The target was a transporter-associated domain-containing protein from unclassified Bacteroidota, possibly a single domain of it.

Target sequence: MFGDIEDEYDIEEETEIKLTDNSYIFSARLEVEYLNEKYKLSIPLNDEYETLAGFIIYQHQSIPVLNEKIHVSPYLFTILKGSGSRLDEVKIEIDE

Starting nanobody, numbered sequentially rather than by an antibody scheme: EVQLVESGGGLVQAGGSLRLSCVASGIILRLSPTAWYRQPPGNERDWVATIYRERTFYADSVKGRFTVSRDNAKNTLYLQMNSLEPEDTATYYCWDQKKDIWGQGTLVTVSS

Predicted complex (target, then binder):
């Protein structure tokens, strides 16, 4: 048995890291509405997507590759983790 | 009771090194994003470095000079600071994201 990387309160949580007021590391599976409410962001809401991954793919019109940067003013998204079929983790930077 | 206590600050010459410690009680550091911030005299608090699980992140101003790490057995966050510059002079704080708590800070003064 591999050691369980999650304990009872260490269940695998989506990455949700605040670096500064203008920069974050998020799991792309987090919902846009949740992120907007919690972090006072203004990522557009649309019935075509619910998650950050959905938003980015919707704007980009494809699945971006690792380290690709997607600019949707005032946001800059950098792909930190993913595969050819999904986005897993992104960095968000907010222009001042 | 949840508490973060920084230590290891002091006076150091430019080019020198210091290692800061942040001992946590009442929380488990491994389970949260935890970070170092610093507040230069008369300025706002600036982000320095973050560790979460096996990942580390650094402000551009400290990349290559500072290393954040965590000792899970001691429930302690570290910041190894090398090649210190006068501009690194600040009070250094540790922060636990999930509990949104700060330590009291430890002063680092880098003299030229």
């Amino acid at each position: 048995m591999f050691g369980d990387i999650e304990d009872e309160y260490d269940i695998e949580e989506e990455t949700e890291i605040k670096l500064t007021d203008n920069s974050y590391i998020f799991s792309a599976r987090l919902e846009v509405e949740y992120l907007n409410e919690k972090y006072k962001l203004s990522i557009p809401l649309n019935d075509e997507y619910e998650t950050l991954a959905g938003f980015i793919i919707y704007q980009h019109q494809s699945i971006p590759v690792l380290n690709e940067k997607i600019h949707v003013s005032p946001y800059l998204f950098t792909i930190l983790k993913g595969s050819g079929s999904r986005l897993d983790e992104v960095k968000i930077e907010i222009d001042e | 009771e949840v508490q973060l206590v920084e230590s290891g600050g002091g006076l150091v010459q430019a080019g020198g090194s210091l290692r800061l410690s942040c001992v946590a009680s009442g929380i488990i550091l491994r389970l949260s994003p935890t970070a170092w911030y610093r507040q230069p005299p008369g300025n706002e608090r600036d982000w320095v470095a973050t560790i979460y699980r096996e990942r580390t992140f650094y402000a551009d101003s400290v990349k290559g000079r500072f290393t954040v790490s965590r000792d899970n057995a001691k429930n302690t966050l570290y910041l190894q600071m090398n090649s210190l510059e006068p501009e690194d002079t600040a009070t250094y704080y540790c922060w636990d994201q999930k509990k949104d708590i700060w330590g009291q800070g430890t002063l680092v003064t880098v003299s030229s």

Every structure and binding outcome here came from prediction, and nothing was measured.

## Candidate 1: R53K

R53K left predicted affinity about the same. This CDR2 arginine only grazed target E12 and E13, and lysine kept both the positive charge and the marginal contact. The starting design remained the parent sequence.

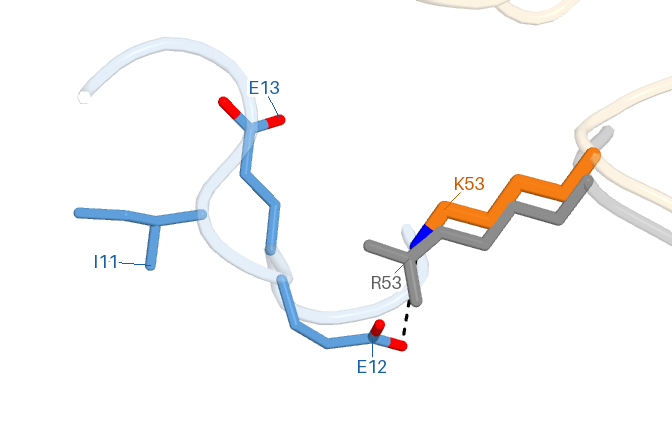
R53K near target I11, E12 and E13, with the old side chain gray, the new one orange and target residues blue. Only one of the repeated predictions is pictured each time, with dashes for its possible hydrogen bonds; the discussion ignores those that don't recur across predictions.

## Candidate 2: Y52W

Y52W, in CDR2, came out level in the prediction and was not kept. Tyrosine had rested against target I17, and the larger tryptophan reached T15 as well. Binder T50 lost its contact with target L19, which may have offset the extra packing.

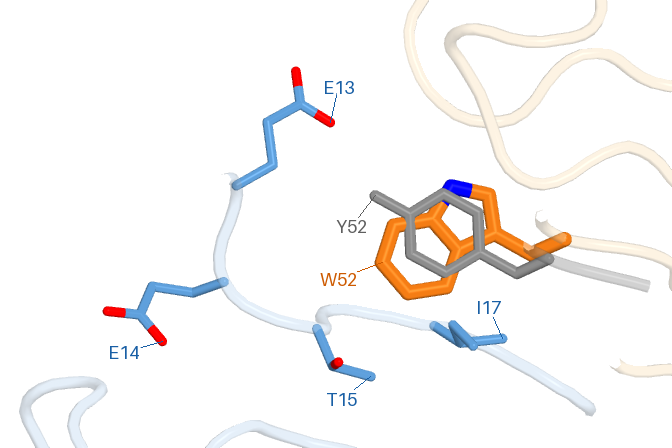
Y52W with target E13, E14, T15 and I17.

## Candidate 3: R30K

With R30K, the modelled interaction hardly changed, so the parent sequence stayed. The CDR1 arginine had formed salt bridges with target D7 and D10, whereas lysine made no lasting contact. Those bridges apparently contributed little.

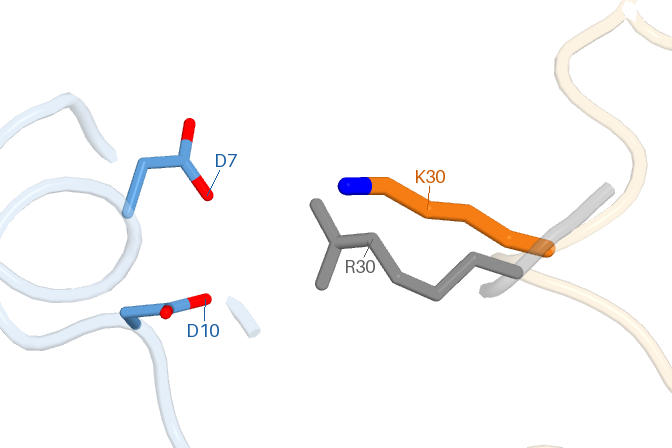
R30K beside target D7 and D10.

## Candidate 4: Y52L/Q97R

Y52L/Q97R was predicted to impair binding severely and was dropped. Both original residues had packed against target I17, and Q97, in CDR3, had also hydrogen-bonded to the backbone of target E16 and K18. The candidate could not be placed reliably on the target. Losing an aromatic ring or fitting a longer, charged residue against that strand could each have been responsible.

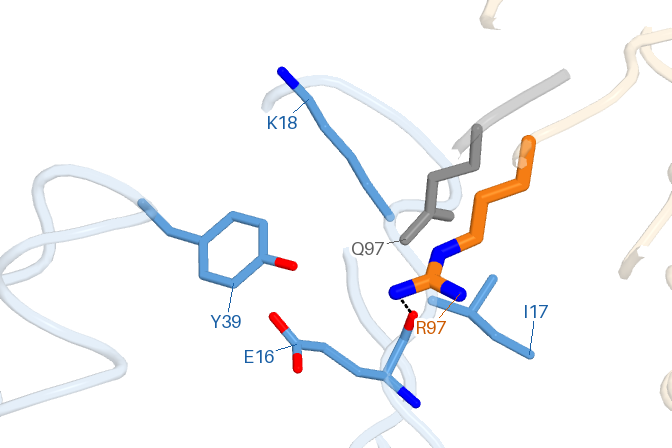
Q97R with target E16, I17, K18 and Y39.

## Candidate 5: T34N

T34N made no appreciable difference to predicted binding and was not adopted. Neither threonine nor asparagine engaged the target consistently from this CDR1 position, so the polar swap had little to act on.

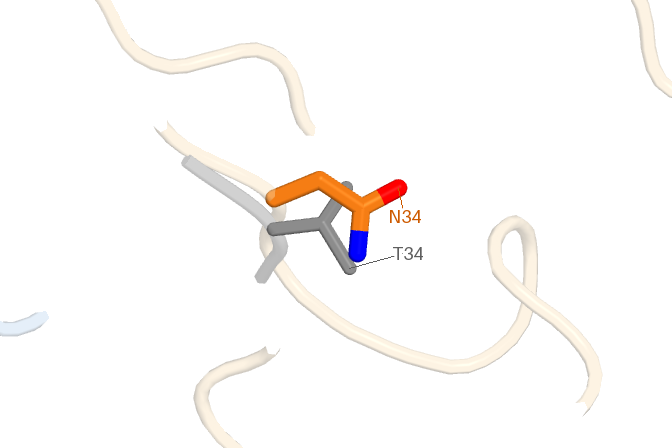
T34N, with no target residue close enough to draw.

## Candidate 6: F57M

Predicted affinity held steady with F57M, leaving the parent sequence unchanged. The CDR2 phenylalanine had lain against target I17 and I25, while methionine touched only I25. A flexible hydrophobic side chain seemed an adequate substitute for the ring.

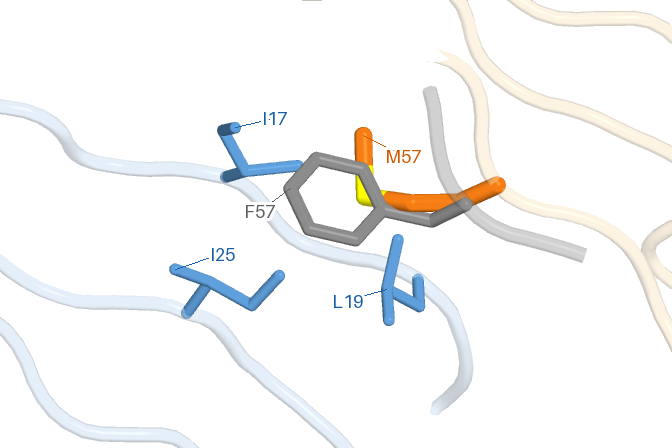
F57M with target I17, L19 and I25.

## Candidate 7: F57N

F57N weakened the modelled interaction and was discarded. Like methionine, asparagine kept target I25 and lost I17, so the missing contact alone did not explain the difference. A small polar amide was probably a poorer cover for this hydrophobic patch.

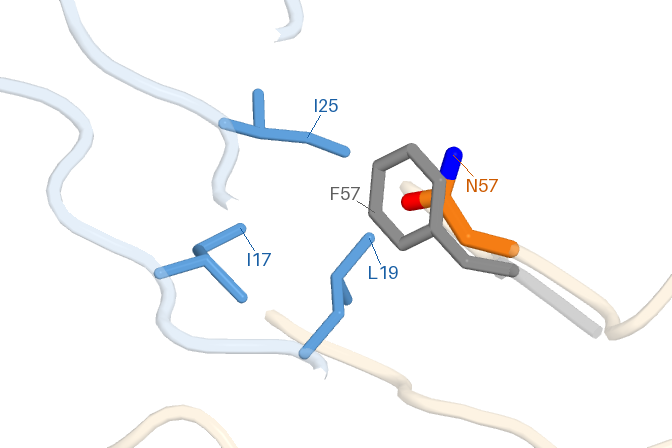
F57N with target I17, L19 and I25.

## Candidate 8: I28F/R53Y

I28F/R53Y came out even with the parent sequence in the prediction and was not retained. Position 28, in CDR1, had no stable target contact before or after. Tyrosine at 53 gave up arginine's faint contact with target E12 and E13, and neither new ring found a surface to pack against.

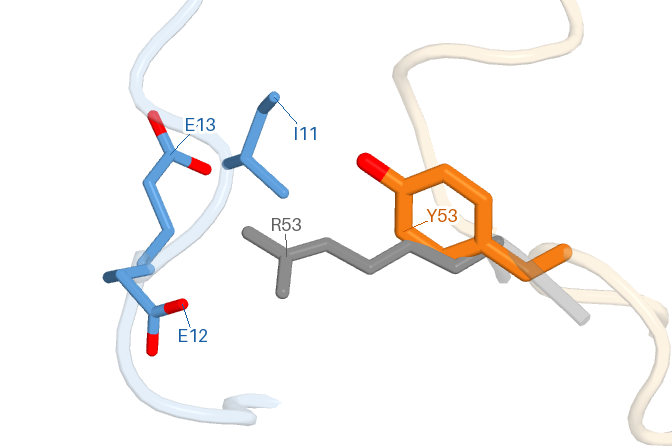
R53Y near target I11, E12 and E13.

## Candidate 9: Y52H

Y52H was predicted to bind about as well as the parent sequence, which stayed in place. Histidine packed against target I17 just as tyrosine had, suggesting that a smaller, more polar aromatic ring could do the same job.

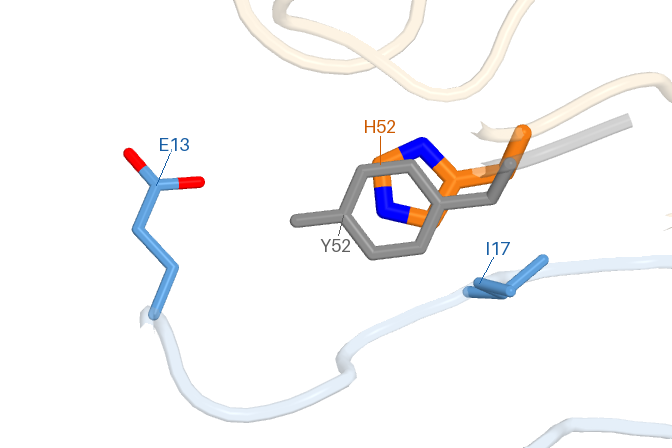
Y52H with target E13 and I17.

## Candidate 10: L31Q

L31Q was predicted to improve binding and became the parent sequence. The CDR1 leucine had only brushed target D10, and glutamine made no persistent contact, so the contacts did not explain the gain. A polar residue may simply have suited these acidic surroundings better.

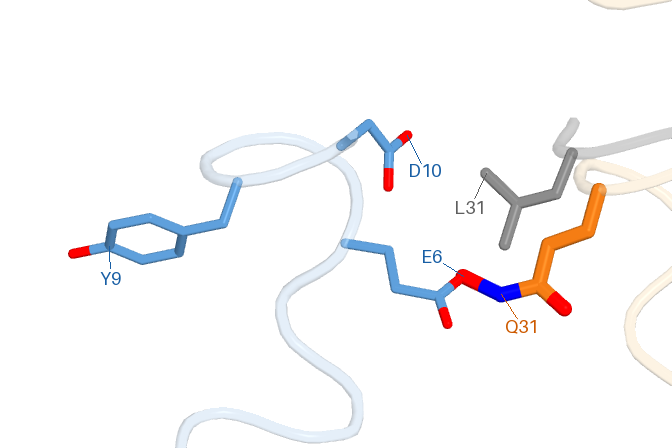
L31Q near target E6, Y9 and D10.

## Candidate 11: Y52W/F57Y

The modelled interaction got stronger with Y52W/F57Y, and both replacements joined L31Q in the parent sequence. W52 added target T15 to its contact with I17. Y57 kept phenylalanine's packing against target I17 and I25, extended it to L80 and hydrogen-bonded to E89. Tyrosine plausibly suited a hydrophobic patch with an acidic rim, offering a ring to one and a hydroxyl to the other.

Elsewhere, binder Y37 gained a hydrogen bond to the backbone of target K18, binder T50 switched from target L19 to I17, and binder W47 lost target T20. Y52W had been neutral on the earlier parent sequence, but F57Y was never tried alone, so the gain could only be assigned to the pair.

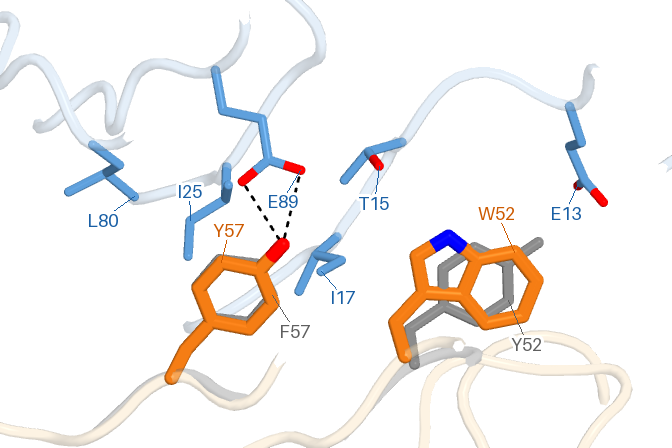
Y52W/F57Y with target E13, T15, I17, I25, L80 and E89, the old binder laid onto the new pose.

## Candidate 12: W52K

Predicted affinity was much lower with W52K, and tryptophan was retained. The ring had covered target T15 and I17, and with lysine there was no dependable binding pose. Tyrosine, histidine and tryptophan had all been tolerated, so this site seemed to need a flat packing surface more than a positive charge, despite the target's nearby glutamates.

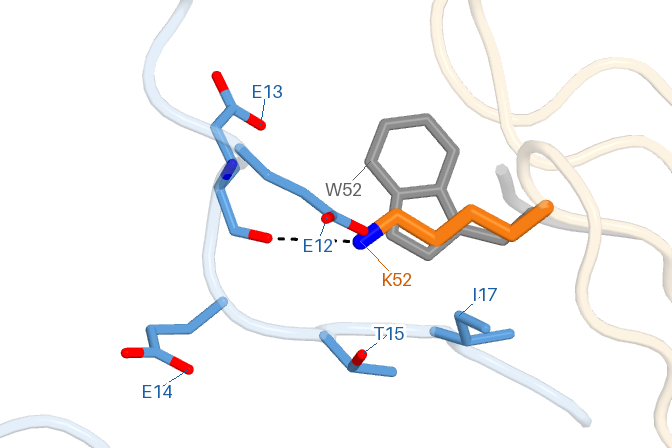
W52K with target E12, E13, E14, T15 and I17.

## Candidate 13: R30L/P33M

R30L/P33M came out far behind in the prediction and was set aside. R30 had no regular target contact in this parent sequence, nor did leucine. P33, in CDR1, had sat against target I17, but methionine met target I57, I63 and S85 in a different pose. Losing the compact, rigid proline was the likelier cause, although the replacements were not tested separately.

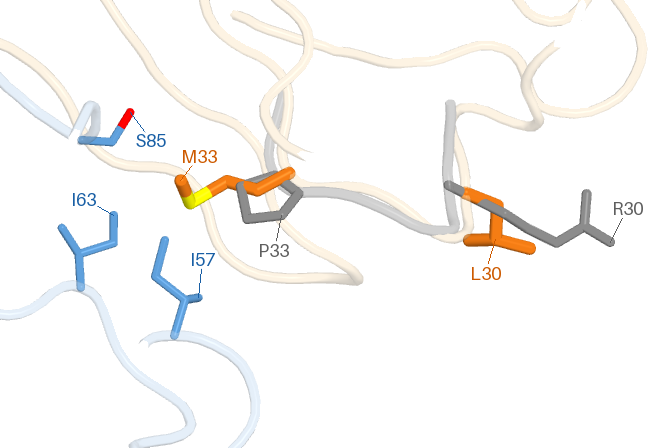
R30L/P33M with target I57, I63 and S85, the old binder laid onto the new pose.

## Candidate 14: R55K

R55K lowered predicted affinity and was not carried forward. The CDR2 arginine had formed a salt bridge with target E89 while lying close to the like-charged target K81. Lysine kept the bridge without that close approach, and binder Y37 lost its hydrogen bond to the backbone of target K18. These mixed changes gave no clear reason for the decline.

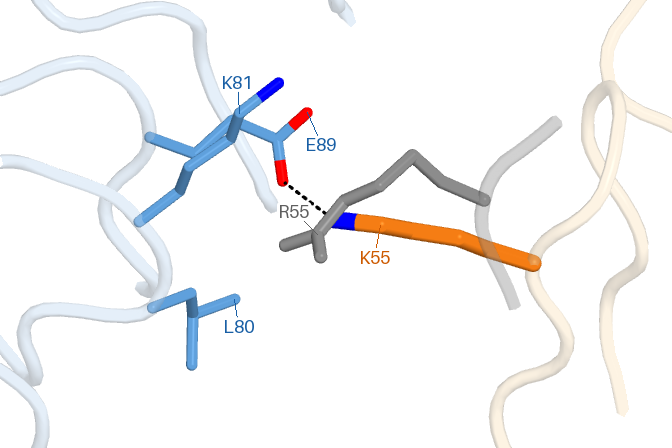
R55K with target L80, K81 and E89.

## Candidate 15: R55S

R55S came out ahead in the prediction and entered the parent sequence. Serine gave up the salt bridge with target E89 and hydrogen-bonded to target K81, which arginine's charge had opposed. A small neutral hydroxyl probably suited that lysine better than either long cation, while binder Y57 still engaged E89. The Y37 bond to target K18 disappeared here too, so its loss alone could not account for the R55K result.

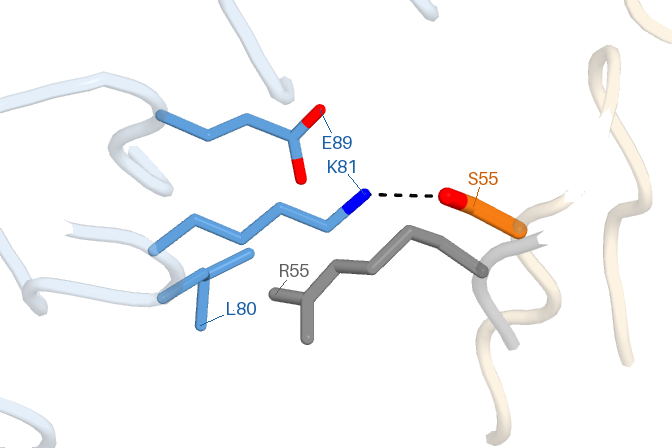
R55S with target L80, K81 and E89.

## Candidate 16: T50G/Y57F

The modelled interaction got much weaker with T50G/Y57F, and neither replacement was kept. T50, in CDR2, had packed against target I17, while Y57 had contacted target I17, I25, L80 and E89. Removing the threonine side chain and the hydroxyl that bonded to E89 left no credible pose. Phenylalanine had been tolerated in earlier sequences, which cast suspicion on glycine's lost packing and added flexibility, though no candidate isolated it.

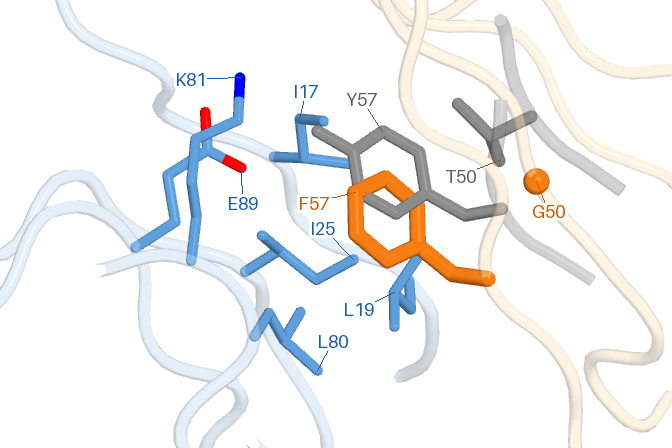
T50G/Y57F with target I17, L19, I25, L80, K81 and E89.

## Candidate 17: S55N/Y57H

S55N/Y57H was predicted to impair binding greatly, so the parent sequence stood. Asparagine scarcely reached target K81, to which serine had hydrogen-bonded. Histidine kept target I25 but lost I17, L80 and the bond to E89. Binder T50 also lost target I17, and binder W52 lost target T15. Packing seemed to loosen across CDR2, but the effect could not be divided between the replacements.

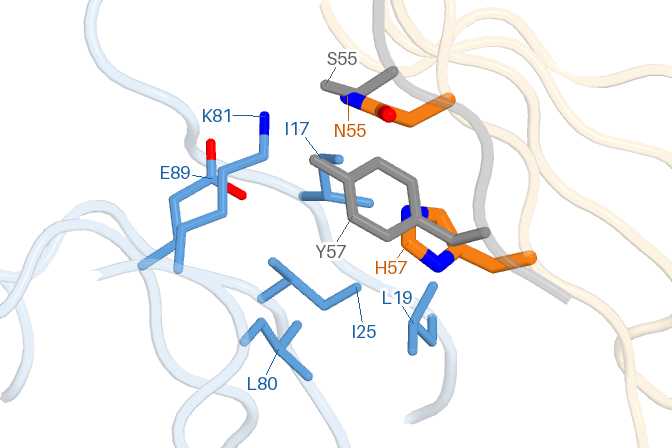
S55N/Y57H with target I17, L19, I25, L80, K81 and E89.

## What the predictions favored

The best design was candidate 15, carrying L31Q/Y52W/R55S/F57Y. Its predicted affinity was far higher than that of the starting nanobody, and its interface was modelled with confidence.

Final sequence: EVQLVESGGGLVQAGGSLRLSCVASGIILRQSPTAWYRQPPGNERDWVATIWRESTYYADSVKGRFTVSRDNAKNTLYLQMNSLEPEDTATYYCWDQKKDIWGQGTLVTVSS

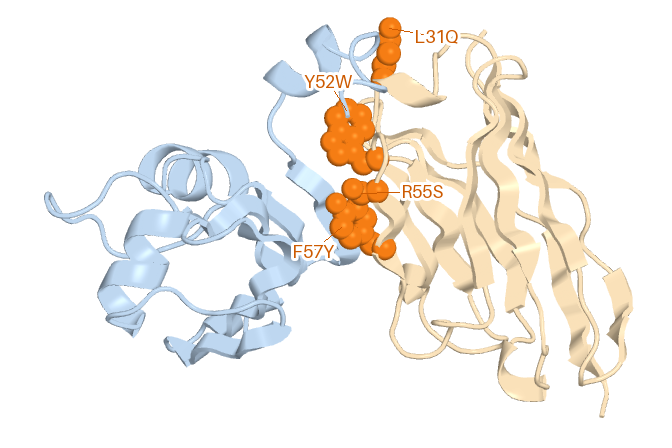
The final complex, with the target pale blue, the binder pale orange and side chains that differ from the start as orange spheres.

The modelled interface centered on the target strand around I17, against which binder P33, T50, W52, Y57 and Q97 all packed. Q97 hydrogen-bonded to the backbone of target E16 and K18, and framework Y37 to that of L19, while binder W47 and W95 packed against target L19 and K18, respectively. On the acidic flank, binder R30 and K98 formed salt bridges with target D7 and E13, and binder R53 bonded to the backbone of target D10 and E13. Even so, conservative replacements at 30 and 53 had mattered little in the starting design.

The predictions favored an aromatic ring at binder position 52 and hydrophobic bulk at 57, with the best result from tryptophan paired with a tyrosine that reached target E89. They also favored a small neutral hydrogen-bonding residue at 55, facing target K81, and glutamine over leucine at 31. They argued against lysine at 52 or 55 and asparagine at 57. P33, T50 and Q97 looked worth preserving, although each was only ever changed alongside another residue, in candidates whose predicted binding fell sharply.